The target is small ribosomal subunit protein uS7 from Desulfovibrio desulfuricans.

Target sequence: MPRKGPVPKREVLPDPIYSSRLITKFVNRLMYDGKKGAAEKIFYSSLEHLAEKTGEEPMRAFEKALDNVKPHMEVKARRVGGATYQVPMEVRPERQVSLSIRWLINYARSRGEKGMTAKLSAELLDAFNGRGGAVKKREDTHRMADANKAFSHYRW

Starting binder: DESEREDEHVAFIKEMMSRLEKAQKKVKAGDPSAKKELEEVLAKLEEFRKILEGEKKTELVKMLINFVEKLIAHTKMLLKQVQ

Predicted starting complex, target first:
């Protein structure tokens, strides 16, 4: 029976080693110039290093690092009548994952270690331990949202 | 640490908001103690604005400065009402 309606949003395929869609999303975001094989090598090597340093099962360590980066609240700029103001909003689960992946990669790339594998493994280890650039970004994002929410309640 | 300092800044502003809300009720009730409270809050807010202006301008610090300026203006308006 042919399909004629709108196509649903498609899920990425699970990765071949851990059967995880999360890993596939991460590798896709890590990838430069369509070079998936290079991104996979970087990610799996970084994951192996993370597991060695933490003594944890690799997938558990990765998920803990990512959970420590996921934001639950953020501010969005809104334009109303030509004015712009900040609105605190809860972050949807899909976006929490997207932001955590983005921040881990971006802050890893800004690190001083030699090579992306070393950069990413160090950022993941810091995130696992509740620190590093990505975790700080999450904390700053929450602080901004919480302050904005609290101040909006002031009765003028 | 920058995070702790920013948390302290937000907590201070929340305290000033609470004091101003209570002082507003005193102004409406004709309570003469409102004037002293408003003067004290204004002095603290002015000092705090100077502190924030000396800080690294993160997005949070910029928002705090803007909000403190609004609280100062509101406090001054209330002080005019208690002459």
């Amino acid at each position: 029976m042919p399909r004629k309606g709108p196509v649903p949003k498609r899920e990425v395929l699970p990765d071949p080693i851990y059967s995880s869609r999360l890993i596939t999303k991460f590798v896709n975001r890590l990838m430069y110039d369509g070079k998936k094989g290079a991104a996979e090598k970087i990610f799996y090597s970084s994951l192996e290093h993370l597991a060695e340093k933490t003594g944890e099962e690799p997938m558990r360590a990765f998920e803990k690092a990512l959970d420590n980066v996921k934001p639950h609240m953020e501010v969005k700029a809104r334009r109303v009548g030509g004015a712009t103001y900040q609105v605190p909003m809860e972050v949807r689960p899909e976006r929490q994952v997207s932001l955590s992946i983005r921040w881990l990669i971006n802050y890893a790339r800004s690190r001083g270690e030699k090579g992306m594998t070393a950069k990413l493994s160090a950022e993941l280890l810091d995130a696992f331990n509740g620190r590093g650039g990505a975790v700080k970004k999450r904390e700053d994002t929450h602080r901004m949202a919480d302050a904005n929410k609290a101040f909006s309640h002031y009765r003028w | 640490d920058e995070s702790e300092r920013e948390d302290e800044h937000v907590a201070f502003i929340k305290e000033m908001m609470s004091r101003l809300e209570k002082a507003q009720k005193k102004v409406k009730a004709g309570d003469p103690s409102a004037k002293k409270e408003l003067e004290e809050v204004l002095a603290k807010l002015e000092e705090f604005r100077k502190i924030l202006e000396g800080e690294k301008k993160t997005e949070l610090v910029k928002m705090l400065i803007n909000f403190v300026e609004k609280l100062i203006a509101h406090t001054k308006m209330l002080l005019k009402q208690v002459q």

Every structure and binding outcome described here is a computational prediction, not a measurement.

The first mutant combines M17L and E59M. In the starting binder, M17 on helix 1 rests against target F151 and Y154, while E59 on helix 3 only grazes target M144. The mutant is a far poorer predicted binder, so the starting design remains the incumbent, the best so far. L17 keeps Y154 and reaches target A150, but both it and binder I13 lose F151. A shorter, branched side chain may cover that ring less well, although the two swaps are not separated.

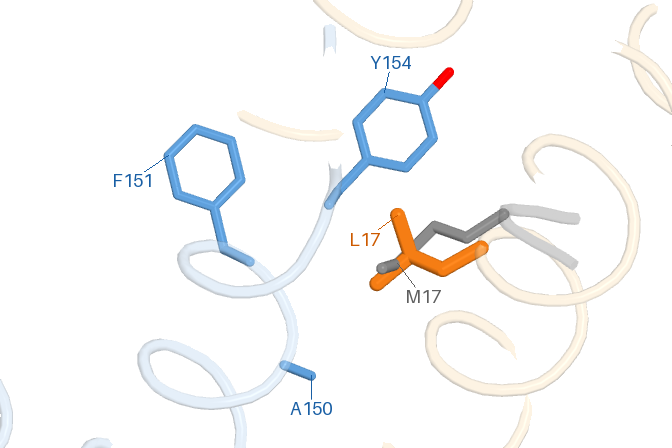
Binder swap M17L, with the old side chain in gray, the new one in orange and target A150, F151 and Y154 in blue. In every panel, a dashed line is a polar contact in that particular model; the text follows the consensus of the predictions, so the two can differ.

K14E and L60D introduce acids where binder K14 brushes target A150 and binder L60 lies against target R143 and M144. The predicted effect is strongly negative. No reliable bound arrangement emerges, so new contacts cannot be read. Plausibly, aspartate is a poor cover for methionine and the aliphatic stem of arginine, though the charge reversal at position 14 may also contribute.

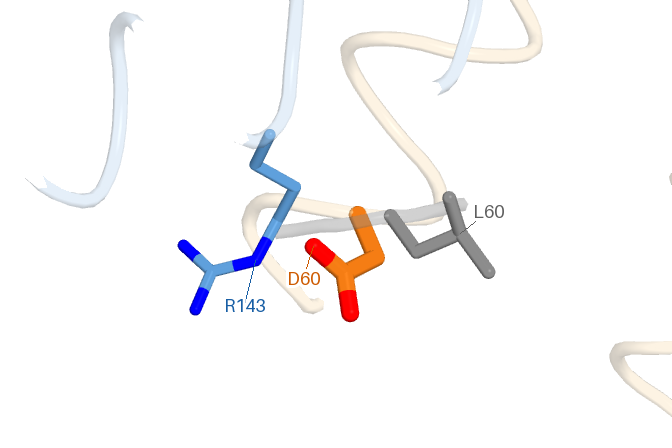
L60D beside target R143, with the old binder superimposed on the new pose.

I13W and M17F place aromatic rings on helix 1, where I13 touches target F151 and M17 touches target F151 and Y154. This mutant underperforms badly in silico. It cannot be placed on the target with confidence, perhaps because one or both rigid rings crowd the target's own aromatics.

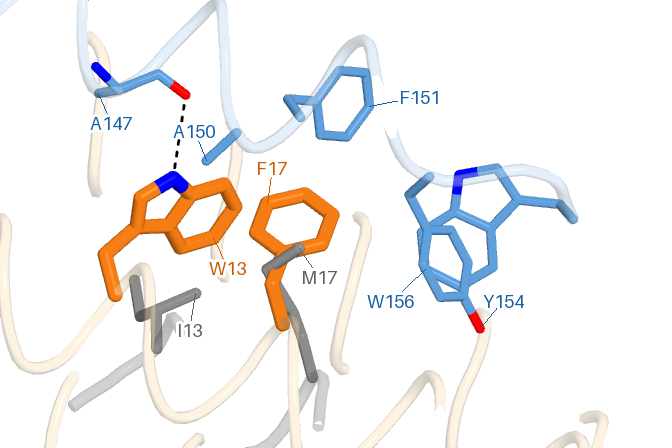
M17F and I13W with target A147, A150, F151, Y154 and W156.

S3N alters a serine near the binder's N terminus that scarcely reaches target R143. The swap is predicted to be harmless but no improvement, and it is not kept. N3 lies against R143 and hydrogen bonds to target K136, E139 and R143. Such bonds may do little more than replace those made with water.

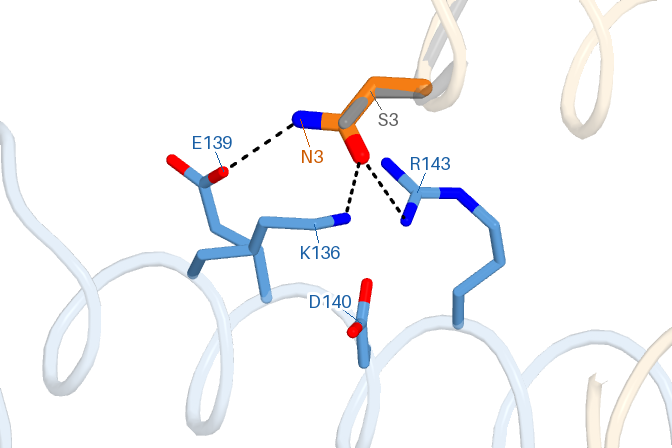
S3N among target K136, E139, D140 and R143.

F67I and L71V shrink two side chains on helix 3: F67 contacts target F151 and W156, and L71 contacts target Y154 and W156. The mutant is predicted to bind worse. The binder shifts, bringing I67 onto target A147 and V71 onto F151 and W156, while binder I13 and L20 lose their aromatic partners. The smaller pair probably cannot fill the space in the original orientation.

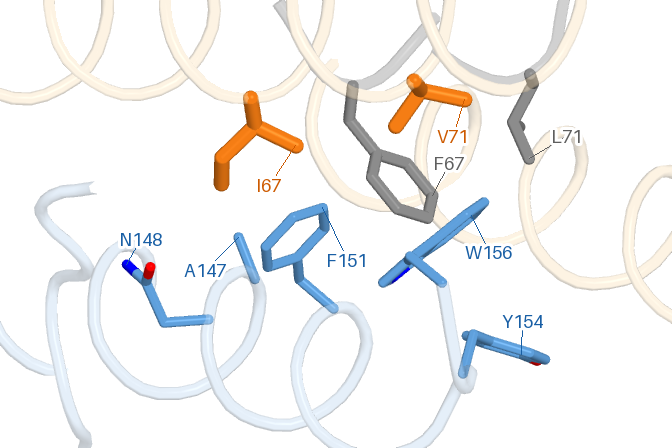
F67I and L71V facing target A147, N148, F151, Y154 and W156.

S3G and E59P change two peripheral binder residues, which skim target R143 and M144, respectively. The predicted effect is slightly positive, and this mutant becomes the incumbent. G3 and P59 touch the same partners just as lightly, so the contacts do not explain the gain.

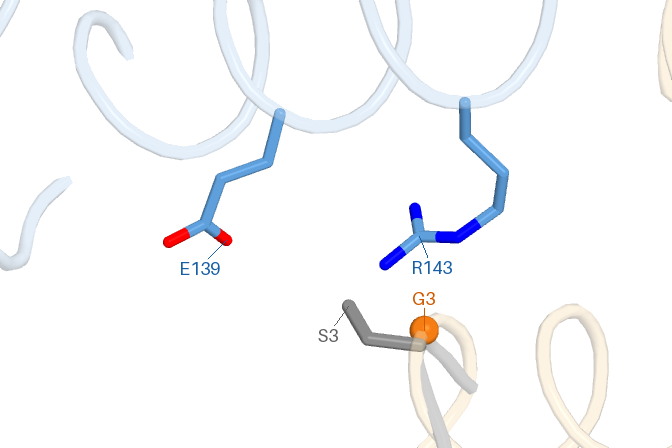
S3G near target E139 and R143.

The next mutant pairs F12Y with M17L. Binder F12 has no consistent contact with the target, whereas M17 sits on target F151 and Y154. The pair is predicted to be very harmful. Y12 stays off the interface and L17 retains both rings, but binder V10 loses target A147 and F151, and binder L20 loses Y154. A second large loss involving M17L suggests that leucine disturbs neighboring packing, though in neither case is it the only swap.

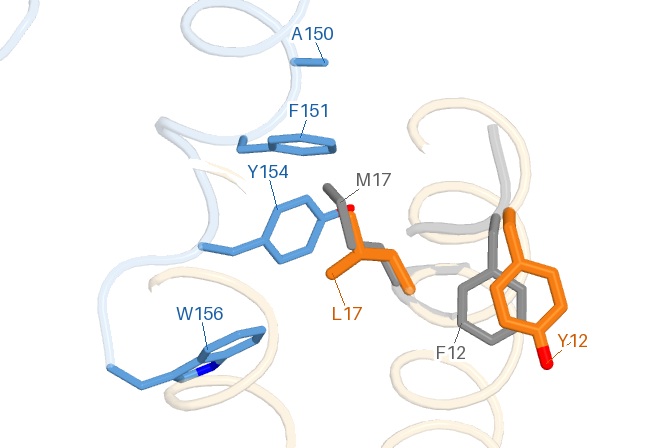
M17L and F12Y with target A150, F151, Y154 and W156.

E21S shortens a helix 1 glutamate that leans on target Y154. Predicted binding is essentially unchanged, and the incumbent stays. S21 hardly reaches the tyrosine, which suggests that the glutamate's contact is dispensable.

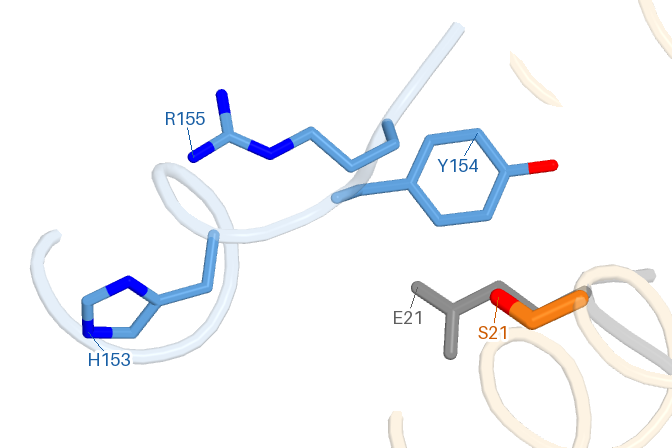
E21S beside target H153, Y154 and R155.

M17I is combined with E21S, changing two binder neighbors of target Y154, of which M17 also meets target F151. The mutant performs on a par with the incumbent in silico and is not adopted. I17 contacts target A150, F151 and Y154, while S21 only brushes Y154. Binder V10, M63 and L64 lose F151, perhaps offset by gains such as a salt bridge from binder K14 to target D146. Since isoleucine is tolerated, branching alone cannot explain the leucine results.

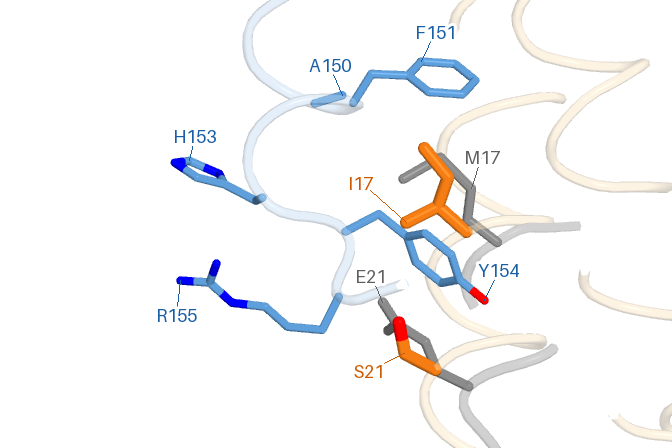
M17I and E21S with target A150, F151, H153, Y154 and R155.

L64Q puts an amide in place of a helix 3 leucine that abuts target F151. The result is a much poorer predicted binder, with no dependable docking arrangement. Glutamine would likely have to shed water here without finding hydrogen bond partners, which could upset either the interface or the binder's own helix packing.

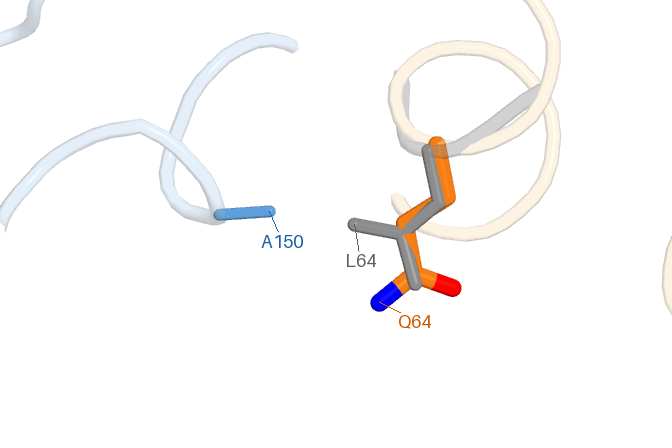
L64Q near target A150, with the old binder overlaid on the new pose.

G3D and V10I alter a binder glycine that grazes target R143 and a valine seated on target A147 and F151. The predicted effect is probably negative. I10 keeps the valine's partners, while D3 forms salt bridges with target K136 and R143 but also approaches the target acids E139 and D140. Repulsion may outweigh the attraction, or the extra bulk at position 10 may be responsible.

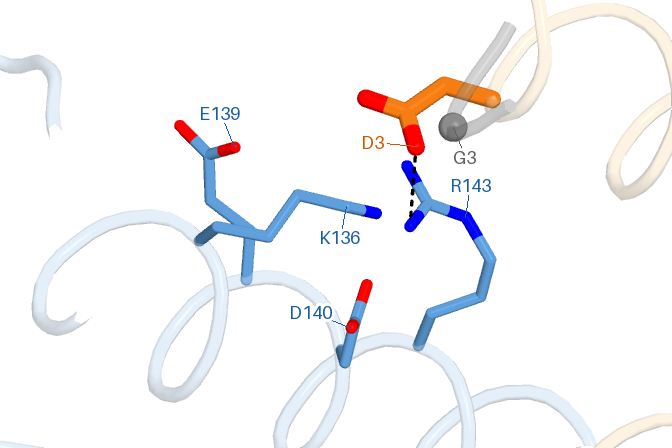
G3D among target K136, E139, D140 and R143.

V10M alone lengthens the binder side chain that meets target A147 and F151. This mutant is predicted to bind far worse. M10 contacts target D146 and A147 and leaves F151. Elsewhere, binder Q24, M63 and L71 lose contacts with target R155, F151 and W156, respectively. The site appears to need a compact side chain, with a longer one loosening the fit some distance away.

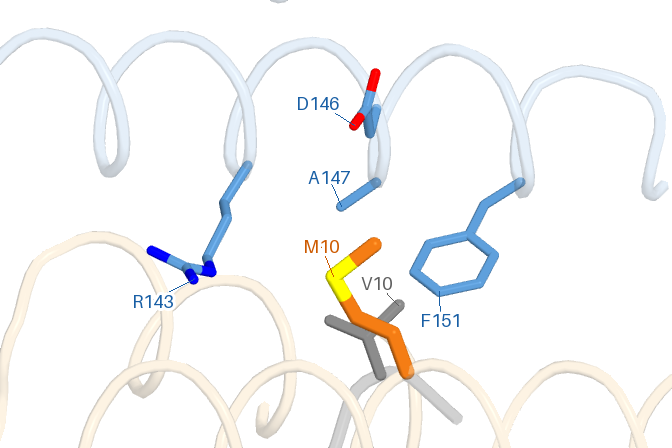
V10M with target R143, D146, A147 and F151.

E21S is next paired with L60F. Binder E21 touches target Y154, and L60 covers target R143 and M144. The predicted effect is neutral, and neither swap is retained. S21 again makes only slight contact. F60 keeps the leucine's partners and adds target A147, but binder V10 loses that alanine, so the ring may simply redistribute the packing.

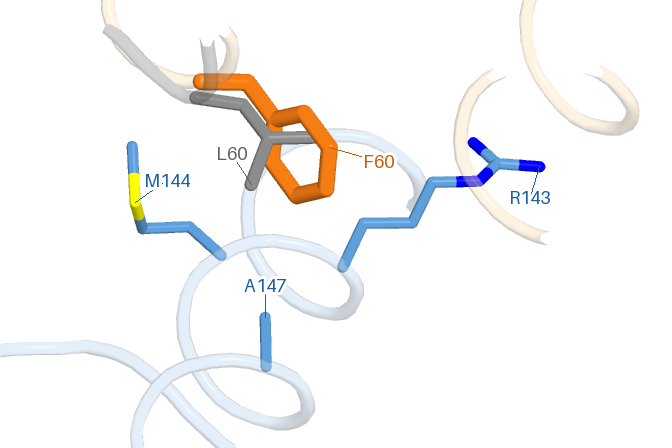
L60F against target R143, M144 and A147.

E2Y and Q24M replace polar residues at opposite ends of helix 1. E2 forms a salt bridge with target K136, and Q24 hydrogen bonds to target Y154 and the backbone of target R155. In silico, the mutant underperforms by a wide margin. Y2 and M24 merely skim K136 and R155, and binder E6 and D7 lose their salt bridges to target R143. These polar links may hold the helix in register, but the cost cannot be assigned to either swap alone.

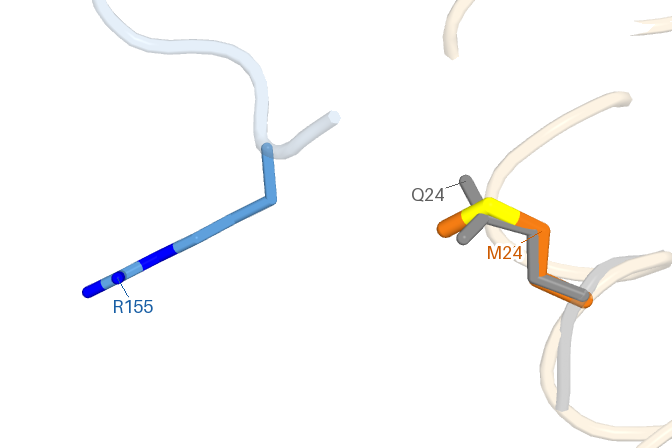
Q24M beside target R155, with the old binder superimposed on the new pose.

F67M and K70M place methionines on helix 3, where F67 meets target F151 and W156, and K70 lies along W156. The mutant is a better predicted binder and becomes the incumbent. M67 contacts target A147, N148 and F151, while M70 spans F151 and W156. Binder V10, I13 and M63 give up F151, and binder G3 and E6 gain contacts with target R143. Flexible, nonpolar chains plausibly mold well around the target's rings, and position 70 no longer brings a charge to that surface.

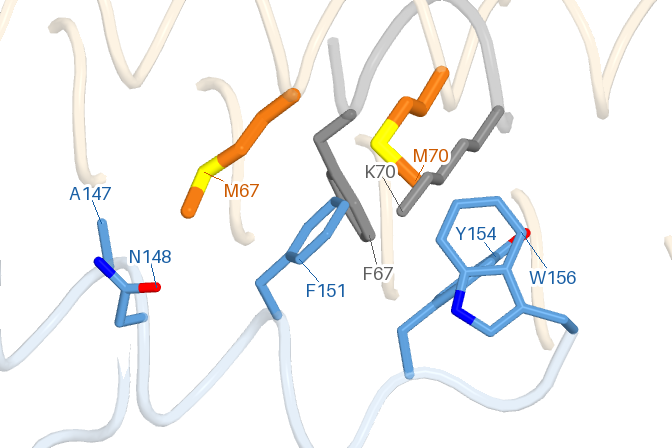
F67M and K70M with target A147, N148, F151, Y154 and W156.

L60F and M70K change the binder leucine on target R143 and M144 and the methionine on target F151 and W156. Together they are predicted to be harmful. Both new residues keep those partners, although binder P59 loses M144. Because L60F is tolerated in an earlier mutant, lysine is the likelier cause: it can touch the same rings, but its charge is costly to shield from water.

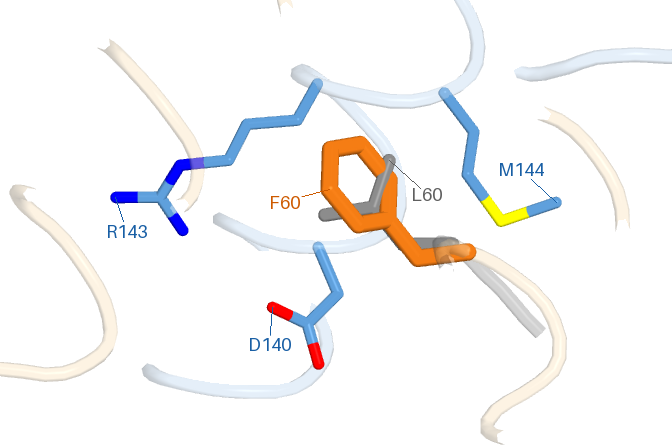
L60F near target D140, R143 and M144.

G3E adds a side chain to the binder glycine whose backbone hydrogen bonds to target R143. The mutant underperforms the incumbent in silico. E3 trades that bond for salt bridges to target K136 and R143, and comes close to target D140. As with aspartate at this position, a neighboring acid may erase the benefit of the new ion pairs.

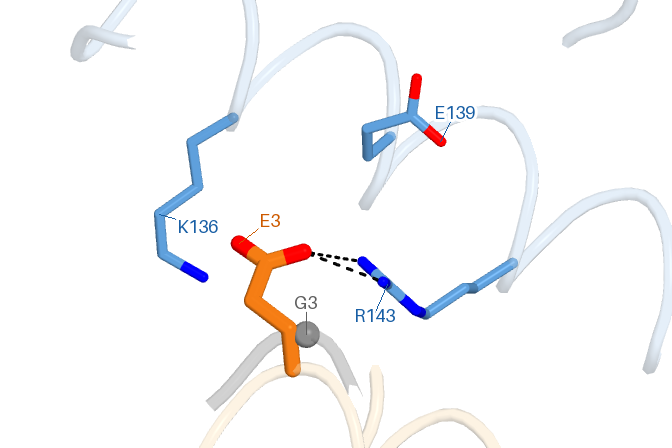
G3E with target K136, E139 and R143.

E6A trims a binder glutamate that forms salt bridges with target K136 and R143, lies against R143 and sits near target D140. The swap is predicted to be helpful and is carried forward. A6 still touches R143, and binder V10 now does too. Relief of repulsion from D140 seems to be worth more than the lost salt bridges, especially as binder E2 and D7 still pair with K136 and R143.

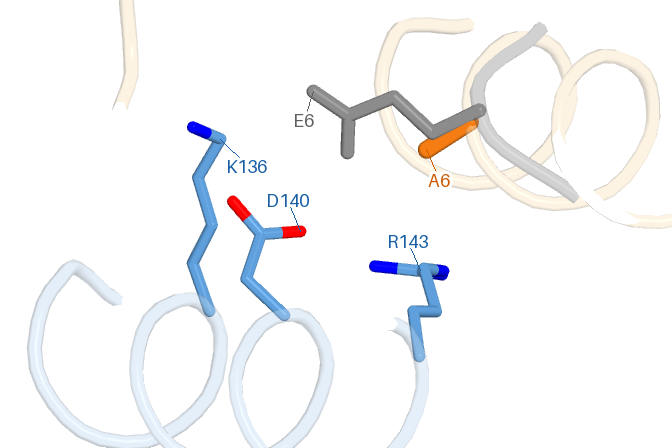
E6A beside target K136, D140 and R143.

This last mutant is the best overall. It carries S3G, E6A, E59P, F67M and K70M, and is predicted to bind far better than the starting design, with a confidently modelled interface.

Final binder: DEGERADEHVAFIKEMMSRLEKAQKKVKAGDPSAKKELEEVLAKLEEFRKILEGEKKTPLVKMLINMVEMLIAHTKMLLKQVQ

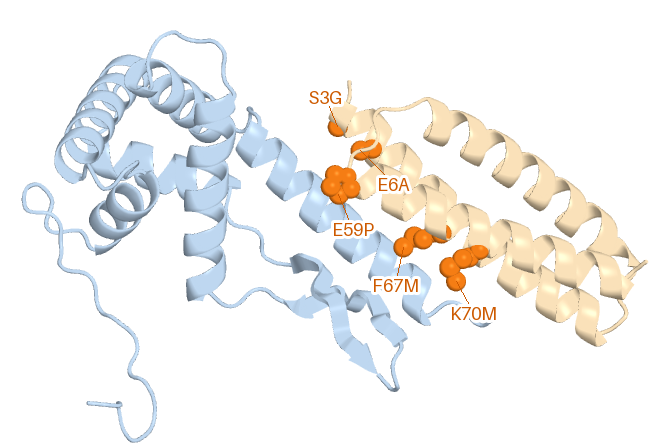
The final complex, with the target in pale blue, the binder in pale orange and side chains that differ from the start as orange spheres.

The predictions favor a binder that surrounds target F151, Y154 and W156 with well-fitted nonpolar side chains. Methionines at binder positions 17, 67 and 70 do this, supported by L20, L71 and H74, the last also hydrogen bonding to Y154. Isoleucine is tolerated at position 17, whereas mutants with leucine or phenylalanine there fare much worse. Along the target helix, the predictions favor a compact valine at binder position 10 against target A147, and leucine, or possibly phenylalanine, at position 60 over target R143 and M144. Binder position 64 is best left as leucine, although it is not among the final contacts. Enlarging positions 13 and 17 together, or shortening 67 and 71 to isoleucine and valine, is disfavored.

At the polar edges, the favored design keeps binder Q24 bonded to target Y154 and the R155 backbone, and pairs binder E2, D7 and K14 with target K136, R143 and D146, respectively. Binder positions 3 and 6 do best small and uncharged. The predictions favor avoiding acids there, probably because reaching target K136 and R143 from those sites also brings them close to target D140.